# Side chains at the interface of a minibinder and a fungal target

Target, a Cyanovirin-N domain-containing protein from Hypoxylaceae: MRLDIFILSPLATVLNASAIPRDISFANDSLVKAEDESYDCQGSIMCATVHVQACDIAVNSKLIRDDEPNYGSIGSGTPHRGACHGIGSDFGCAILIEGHPGCVRSGNDMWWDYQEIRHSGCHHCGHKYWRDGCATTIDYEPECDRIQ

Starting binder, 73 residues: PINEYLQGQTPAEARRNKRQFKRRYRELKRRQRAGEDTPGIRAALQAIADILQDNYGFDAERHLSSEGDEDDD

Folding the sequences together gives this model.
């Protein structure tokens, strides 16, 4: 039995290797993993009290928009937990990364996660669950100052 | 007006949600009385009070302002 050989035929067919090979295979793995993503519109009951515009401001004005892994769950060692906007420090909407300590994400990815959460039909709060027990969460946040 | 986030509640869900809003109101009121009387806490208290009044006919300021209040229906 020729495990890797058969699957790698197109790759080893040369010349396929640099044109299609690992990148295509890697992309397929990424696509499969992206297709395992799911969404819900659950959140704190307090989501009824926040204006969606606060969530928009947190996402569009407060996220550090780059590709660095600036955000993560509690215990991840990242510099930030998320972004938040509210009235003063106590009445806000946050975008956060939740899950195990390995859950890390860039601000650019979180911005897209927010668009996807809204596109999935969530008008207030919601989640995008990526693989491995990680989520990007939009929810009411009573302590906005502590999110940064 | 009826809050869009709360539309479609079953009677059981409505009772649970009303109780959660009352509990949250009491928590924020306690923080306010303990010295955290901030614009954010005042806004949150008002938002919950509005929801309780508009969606459940419950006057939070009258019934939940003092320590020791229980759930009222």
């Amino acid at each position: 039995m020729r495990l890797d050989i058969f699957i790698l035929s197109p790759l080893a067919t040369v010349l396929n290797a640099s044109a299609i090979p690992r990148d295509i295979s890697f992309a397929n793995d990424s696509l499969v993993k992206a297709e395992d993503e799911s969404y819900d519109c659950q959140g704190s009951i307090m989501c009824a009290t926040v204006h969606v515009q606060a969530c928009d401001i947190a996402v569009n004005s407060k996220l550090i928009r780059d590709d660095e892994p600036n955000y993560g769950s509690i215990g991840s060692g990242t510099p930030h937990r998320g972004a938040c906007h509210g009235i003063g420090s106590d009445f806000g909407c946050a975008i956060l990364i939740e899950g195990h300590p390995g859950c890390v994400r860039s601000g650019n990815d979180m911005w897209w996660d927010y668009q996807e959460i809204r596109h999935s039909g969530c008008h207030h709060c919601g989640h995008k669950y990526w693989r491995d027990g990680c989520a990007t969460t939009i929810d009411y946040e009573p302590e906005c100052d502590r999110i940064q | 007006p009826i809050n869009e986030y709360l539309q479609g509640q079953t009677p059981a869900e409505a009772r649970r949600n009303k109780r959660q809003f009352k509990r949250r109101y009491r928590e924020l009121k306690r923080r306010q009385r303990a010295g955290e009387d901030t614009p954010g806490i005042r806004a949150a208290l008002q938002a919950i009070a509005d929801i309780l009044q508009d969606n459940y006919g419950f006057d939070a300021e009258r019934h939940l302002s003092s320590e020791g209040d229980e759930d009222d229906d």

The target site centred on a helical stretch from Ile45 to Thr49. Around it lay a strand residue, Tyr140, and loops bearing Cys41 to Ser44, Ile87, Asp90, Phe91 and His123 to Cys125. The binder met this surface with its N-terminal loop and two helices. All structures and binding outcomes here were computed, not measured.

## 1. F21L

Binder Phe21, in helix 1, rested against target Ile45 and Met46. The modelled interface after F21L was plausibly less stable, and the starting design was kept. The mutant could not be placed reliably on the target. Leucine may have been too small to replace the ring's broad nonpolar face.

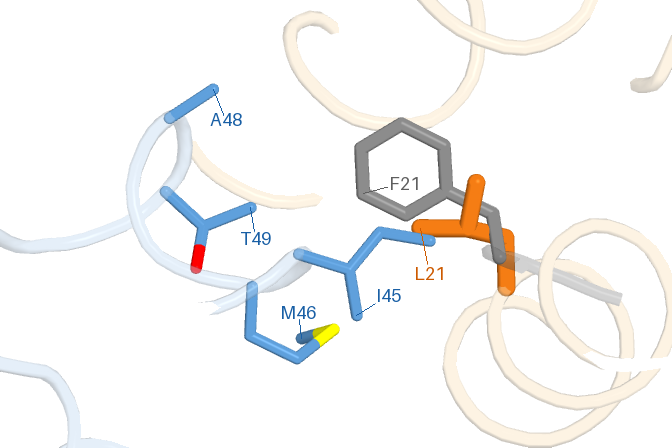
F21L beside target Ile45, Met46, Ala48 and Thr49, with the old side chain gray, the new one orange and target residues blue. Throughout, dashed lines are the polar contacts of just the one model drawn; the discussion ignores those that don't recur across predictions.

## 2. P39I

Binder Pro39, in helix 2, only grazed target Ile87. The predicted effect of P39I on binding was neutral, so proline stayed. Isoleucine made fuller contact with Ile87, but this peripheral contact apparently mattered little.

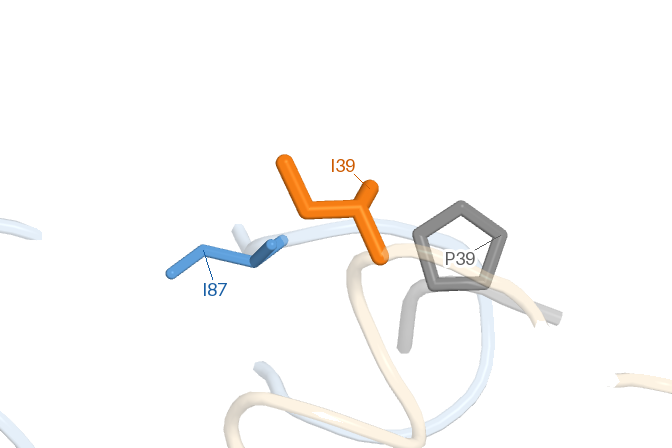
P39I beside target Ile87.

## 3. A44E

Binder Ala44, in helix 2, touched target Phe91. With A44E present, the binder's hold was predicted to tighten greatly, and this mutant became the best design so far.

Glutamate lay against target Thr49, Phe91 and Tyr140 and hydrogen-bonded to Thr49 and Tyr140. Binder Ile41 also gained contact with Phe91. The longer side chain probably filled space that alanine had left empty.

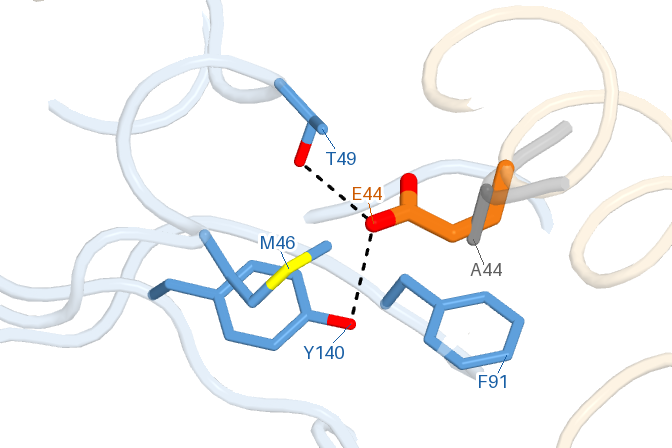
A44E among target Met46, Thr49, Phe91 and Tyr140.

## 4. E44D

Binder Glu44 bridged target Thr49 and Tyr140 while touching Phe91. E44D yielded a looser binder in the prediction, and glutamate was retained. Aspartate kept the Phe91 contact and the Tyr140 hydrogen bond but lost Thr49. Being one methylene shorter, it probably offered too little reach and nonpolar surface around the same charge.

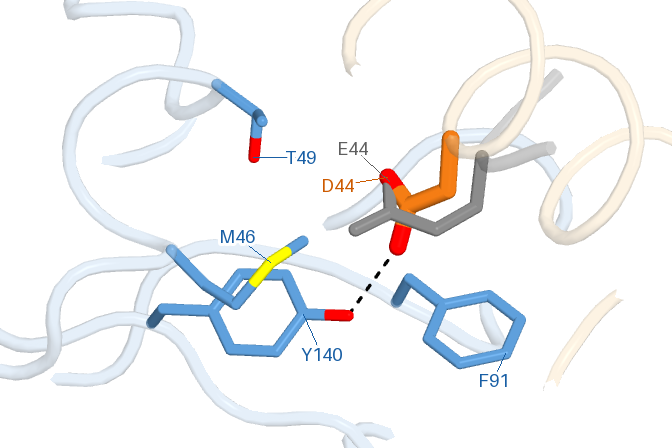
E44D among target Met46, Thr49, Phe91 and Tyr140.

## 5. R24A

Binder Arg24, in helix 1, lay along target Met46. The R24A mutant was predicted to bind about as well as the best design so far and was not adopted.

The pose shifted, bringing Ala24 to target Phe91 and binder Gln20 to Met46. Binder Tyr5 traded backbone hydrogen bonds with target Gly43 and Ser44 for ones with Cys41 and Cys125, while binder Asn3 lost its bond to target Ala48. Gains and losses may have cancelled.

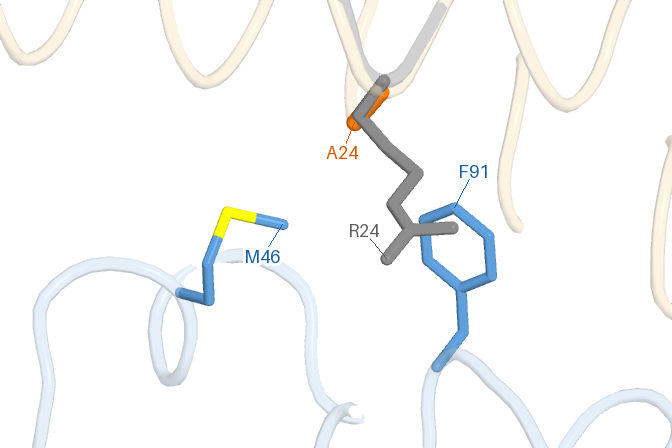
R24A near target Met46 and Phe91, with the old binder superimposed on the new pose.

## 6. Y5E/I48W

Binder Tyr5, in the N-terminal loop, hydrogen-bonded to the backbone of target Gly43 and Ser44 and touched Ile45, Cys47, Ala48 and His124. Binder Ile48, in helix 2, met target Met46. The computed interface after Y5E/I48W was plausibly far less stable, and the pair was dropped.

No dependable pose emerged. Losing the tyrosine ring or crowding Met46 with tryptophan could each have been responsible; this mutant could not separate them.

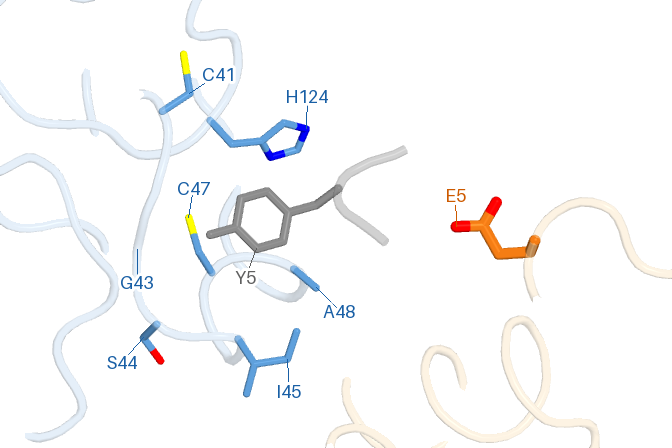
Y5E near target Gly43, Ser44, Cys47, Ala48 and His124, with the mutant overlaid on the earlier pose.

## 7. E44I

Binder Glu44 touched target Phe91 and hydrogen-bonded to Thr49 and Tyr140. The predicted effect of E44I was an improvement, making this the best design so far.

Isoleucine gave up the hydrogen bonds but nestled against target Met46, Thr49 and Phe91, while binder Tyr5 slipped off target Ile45. The hydrogen bonds were thus dispensable. A branched hydrocarbon probably suited this largely nonpolar hollow better, since a carboxylate pays to shed its water.

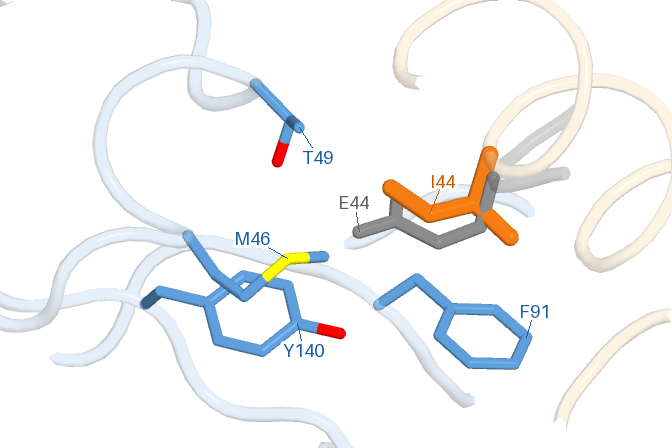
E44I among target Met46, Thr49, Phe91 and Tyr140.

## 8. L6A/I41S

Binder Leu6, in the N-terminal loop, covered target Ala48, and binder Ile41, in helix 2, leaned on target Phe91. With L6A/I41S present, the hold was predicted to loosen sharply, so neither substitution was kept.

Ala6 made no lasting contact, and Ser41 sat by target Asp90. Binder Leu28 also left Phe91, and binder Tyr5 switched backbone partners again. Binder Arg31 gained a salt bridge to Asp90, which apparently could not offset the lost nonpolar contacts. Each substitution's share remained unknown.

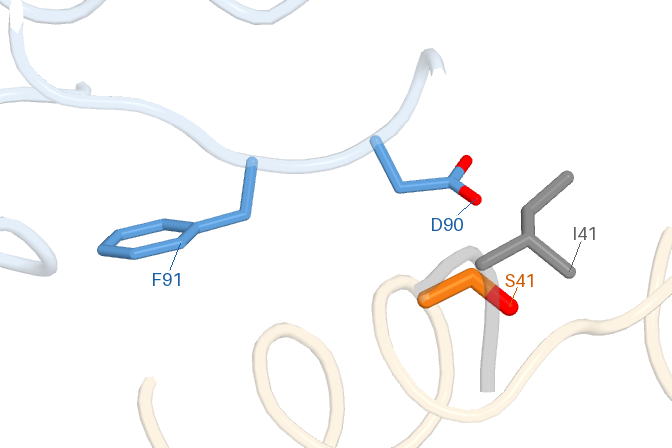
I41S beside target Asp90 and Phe91.

## 9. I41L

Binder Ile41 bordered the ring of target Phe91. I41L yielded a binder predicted to match the best design so far, and isoleucine stayed. Leucine made the same contact, suggesting that nonpolar bulk mattered more here than the position of the branch.

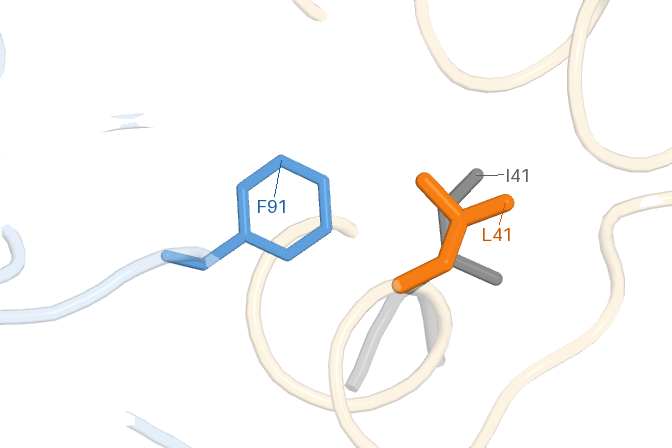
I41L beside target Phe91.

## 10. Y5E

Binder Tyr5 lay against target Cys47, Ala48 and His124 and bonded to the backbone of Gly43 and Ser44. The Y5E mutant was predicted to bind far less avidly and was discarded.

Glutamate touched the same side chains and hydrogen-bonded to His124, but the backbone bonds disappeared and binder Leu6 left Ala48. Binder Glu36 moved away from the like charge of target Asp90, without rescuing the design. A flat ring probably anchored the loop better than a flexible acid. Y5E may therefore explain much of the loss in mutant 6.

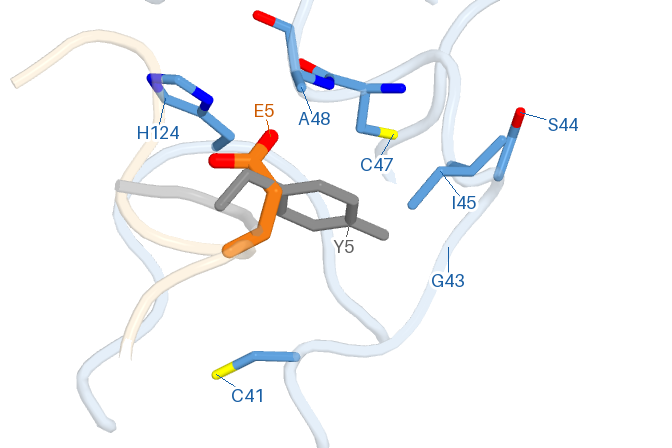
Y5E among target Gly43, Ser44, Cys47, Ala48 and His124.

## 11. I44F

Binder Ile44 sat between target Met46, Thr49 and Phe91. The modelled interface after I44F was plausibly much less stable, so isoleucine remained. The mutant's position on the target was uncertain. A rigid ring was probably too bulky for this hollow, however suitable its nonpolar character.

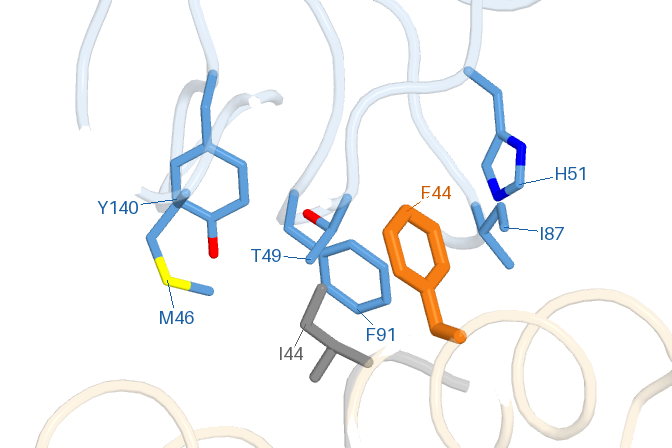
I44F among target Met46, Thr49, Ile87, Phe91 and Tyr140.

## 12. Y5W/Q20E

Binder Tyr5 contacted target Gly43, Ser44, Cys47, Ala48 and His124, while binder Gln20, in helix 1, touched target Ile45. The computed effect of Y5W/Q20E was an improvement, and the double mutant became the best design so far.

Tryptophan spread across target Cys41, Gln42, Gly43, Cys47, Ala48, His124 and Cys125, keeping a hydrogen bond to the Ser44 backbone. Glu20 stayed on Ile45, and binder Glu4 gained a hydrogen bond to His124. The broader ring offered a plausible explanation, but neither substitution was tested alone.

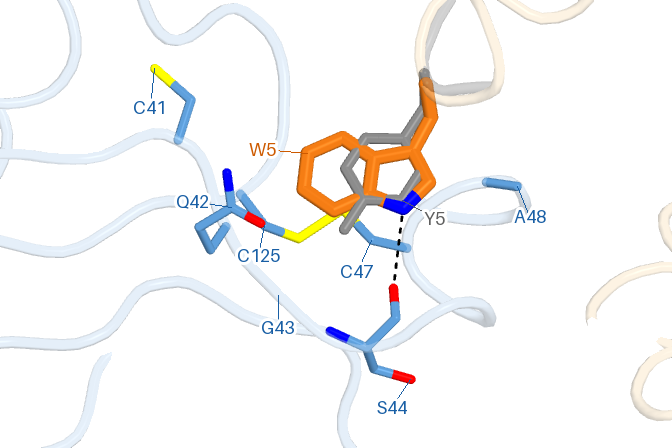
Y5W among target Cys41, Gln42, Gly43, Ser44, Cys47, Ala48 and Cys125.

## 13. N17Y

Binder Asn17, in helix 1, abutted target Ile45. With N17Y present, the hold was expected to loosen greatly, and asparagine was kept. Tyrosine still touched Ile45, but binder Glu4 lost its hydrogen bond to target His124. The ring may have disturbed the loop's seating, though the contacts did not explain so large a loss.

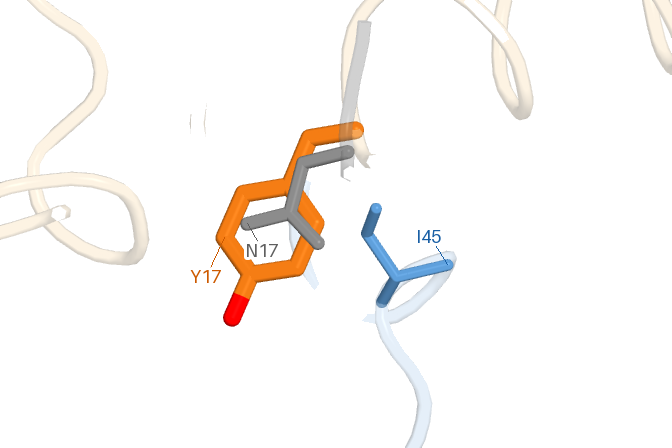
N17Y beside target Ile45.

## 14. E20D

Binder Glu20 ran alongside target Ile45. E20D yielded a looser binder by prediction and was not carried forward. Aspartate hardly reached Ile45, and binder Glu4 lost contact with target His123. Since the charge was unchanged, the loss probably reflected length, which glutamine and glutamate had both supplied.

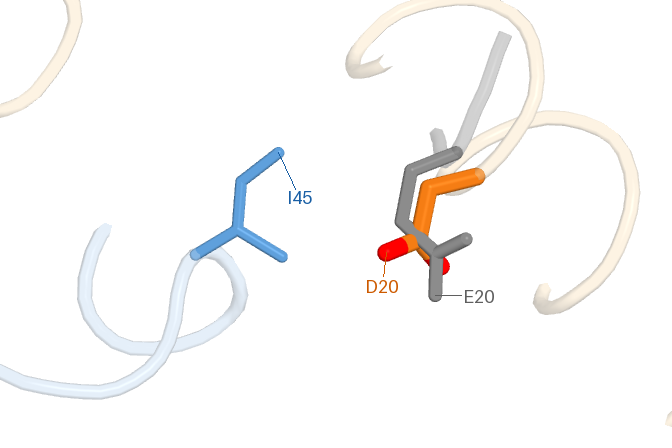
E20D beside target Ile45.

## 15. L6H/E20D

Binder Leu6 rested on target Ala48, and binder Glu20 on target Ile45. The L6H/E20D mutant was predicted to bind far less avidly than the best design so far and was set aside.

It had no well-defined pose. E20D alone had been less damaging, so histidine probably added to the loss, perhaps because its polar ring was a poor partner for Ala48's methyl group.

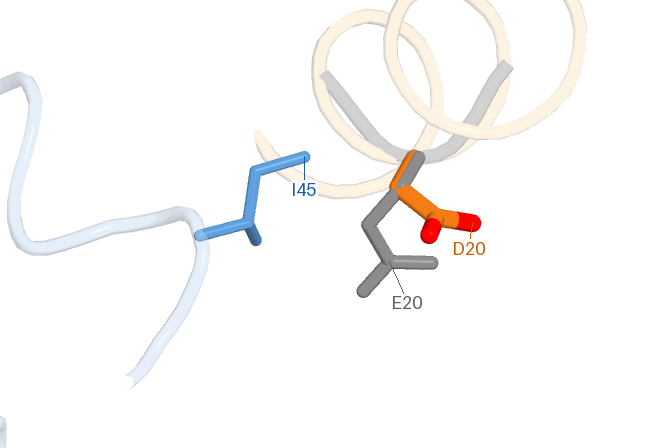
E20D beside target Ile45, with the mutant overlaid on the earlier pose.

## 16. I44V

Binder Ile44 touched target Met46, Thr49 and Phe91. The predicted interface after I44V was plausibly as stable as before, and isoleucine was retained. Valine kept only the Phe91 contact. Its compact, branched shape may have filled enough of the hollow, although the contacts alone did not show why losing Met46 and Thr49 cost so little.

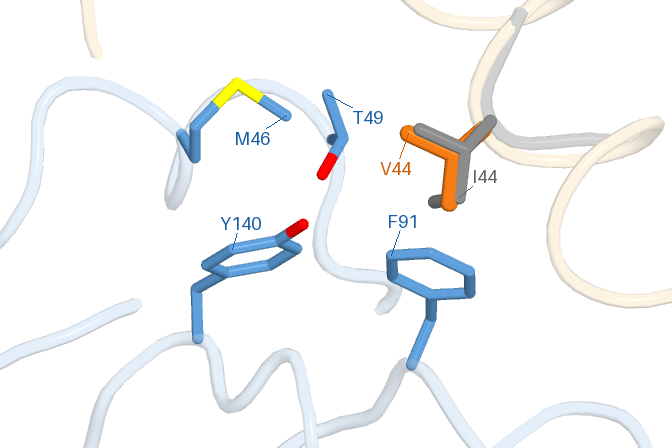
I44V among target Met46, Thr49, Phe91 and Tyr140.

## 17. L6H/I44R

Binder Leu6 met target Ala48, while binder Ile44 occupied the hollow by target Met46, Thr49 and Phe91. The predicted effect of L6H/I44R was a large reduction in binding, and neither substitution was adopted.

No trustworthy arrangement of the complex was found. Arginine may have been too long and too highly solvated for the hollow, but L6H was already suspect, so the loss could not be assigned to either.

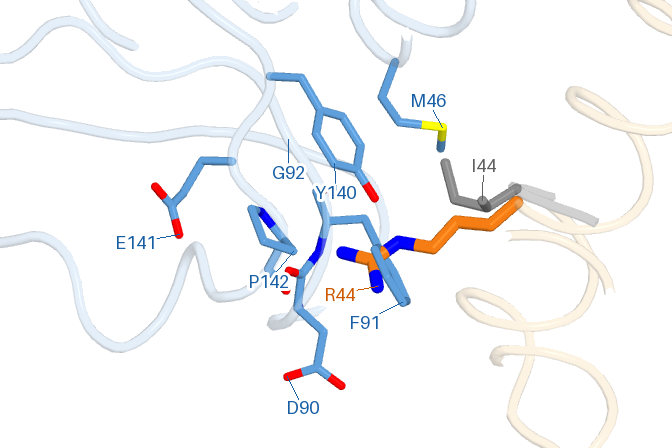
I44R near target Met46, Asp90, Phe91 and Tyr140, with the mutant overlaid on the earlier pose.

## 18. F21W

Binder Phe21 by now contacted target Ile45, Met46 and Ala48. With F21W present, the hold was predicted to loosen severely, so phenylalanine stayed. The mutant could not be seated with any certainty. Both the smaller leucine and the larger tryptophan had fared worse, suggesting a space closely fitted to a phenyl ring.

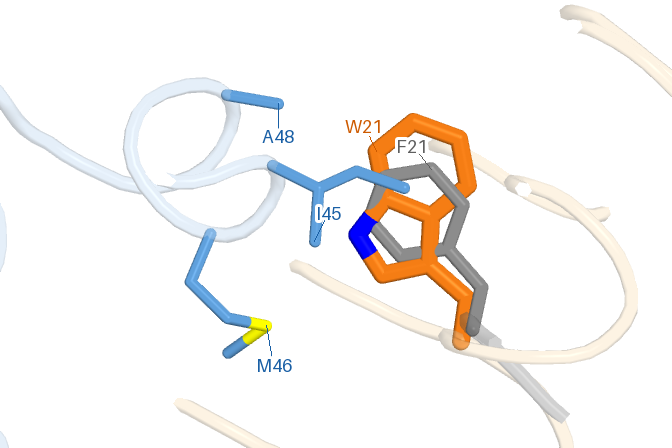
F21W near target Ile45, Met46 and Ala48, with the mutant overlaid on the earlier pose.

## The final design and what the target wants

The best design overall was mutant 12, which differed from the start by Y5W/Q20E/A44I. It was predicted to bind far better than the starting binder, with a confidently modelled interface.

Final sequence: PINEWLQGQTPAEARRNKREFKRRYRELKRRQRAGEDTPGIRAILQAIADILQDNYGFDAERHLSSEGDEDDD

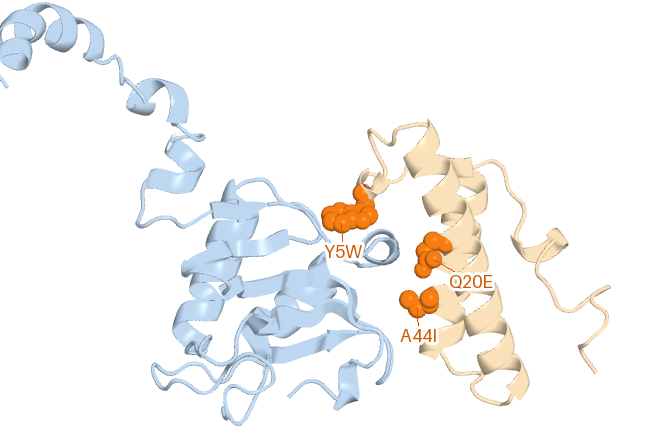
The final complex, with the target pale blue, the binder pale orange and the side chains that differ from the start as orange spheres.

The predictions favored a mainly nonpolar interface carried by binder positions 5, 21 and 44. Position 5 suited an aromatic ring able to lie against target Cys47, Ala48 and His124 while hydrogen-bonding to the Ser44 backbone. Position 21 suited phenylalanine, over target Ile45 and Met46. Position 44 suited isoleucine or valine, beside target Phe91.

Around these, the predictions favored a side chain at binder position 20 long enough to reach target Ile45, asparagine over tyrosine at 17, and isoleucine or leucine at 41. Leucine at 6 appeared worth keeping, though it was only ever replaced alongside another substitution. Positions 24 and 39 tolerated the changes tried.

The choices to avoid, by prediction, were glutamate at binder position 5, aspartate at 20 or 44, a smaller or larger residue at 21, and added aromatic bulk at 17 or 44. Throughout, the modelled target favored nonpolar side chains of well-matched size over extra bulk or an additional polar bond.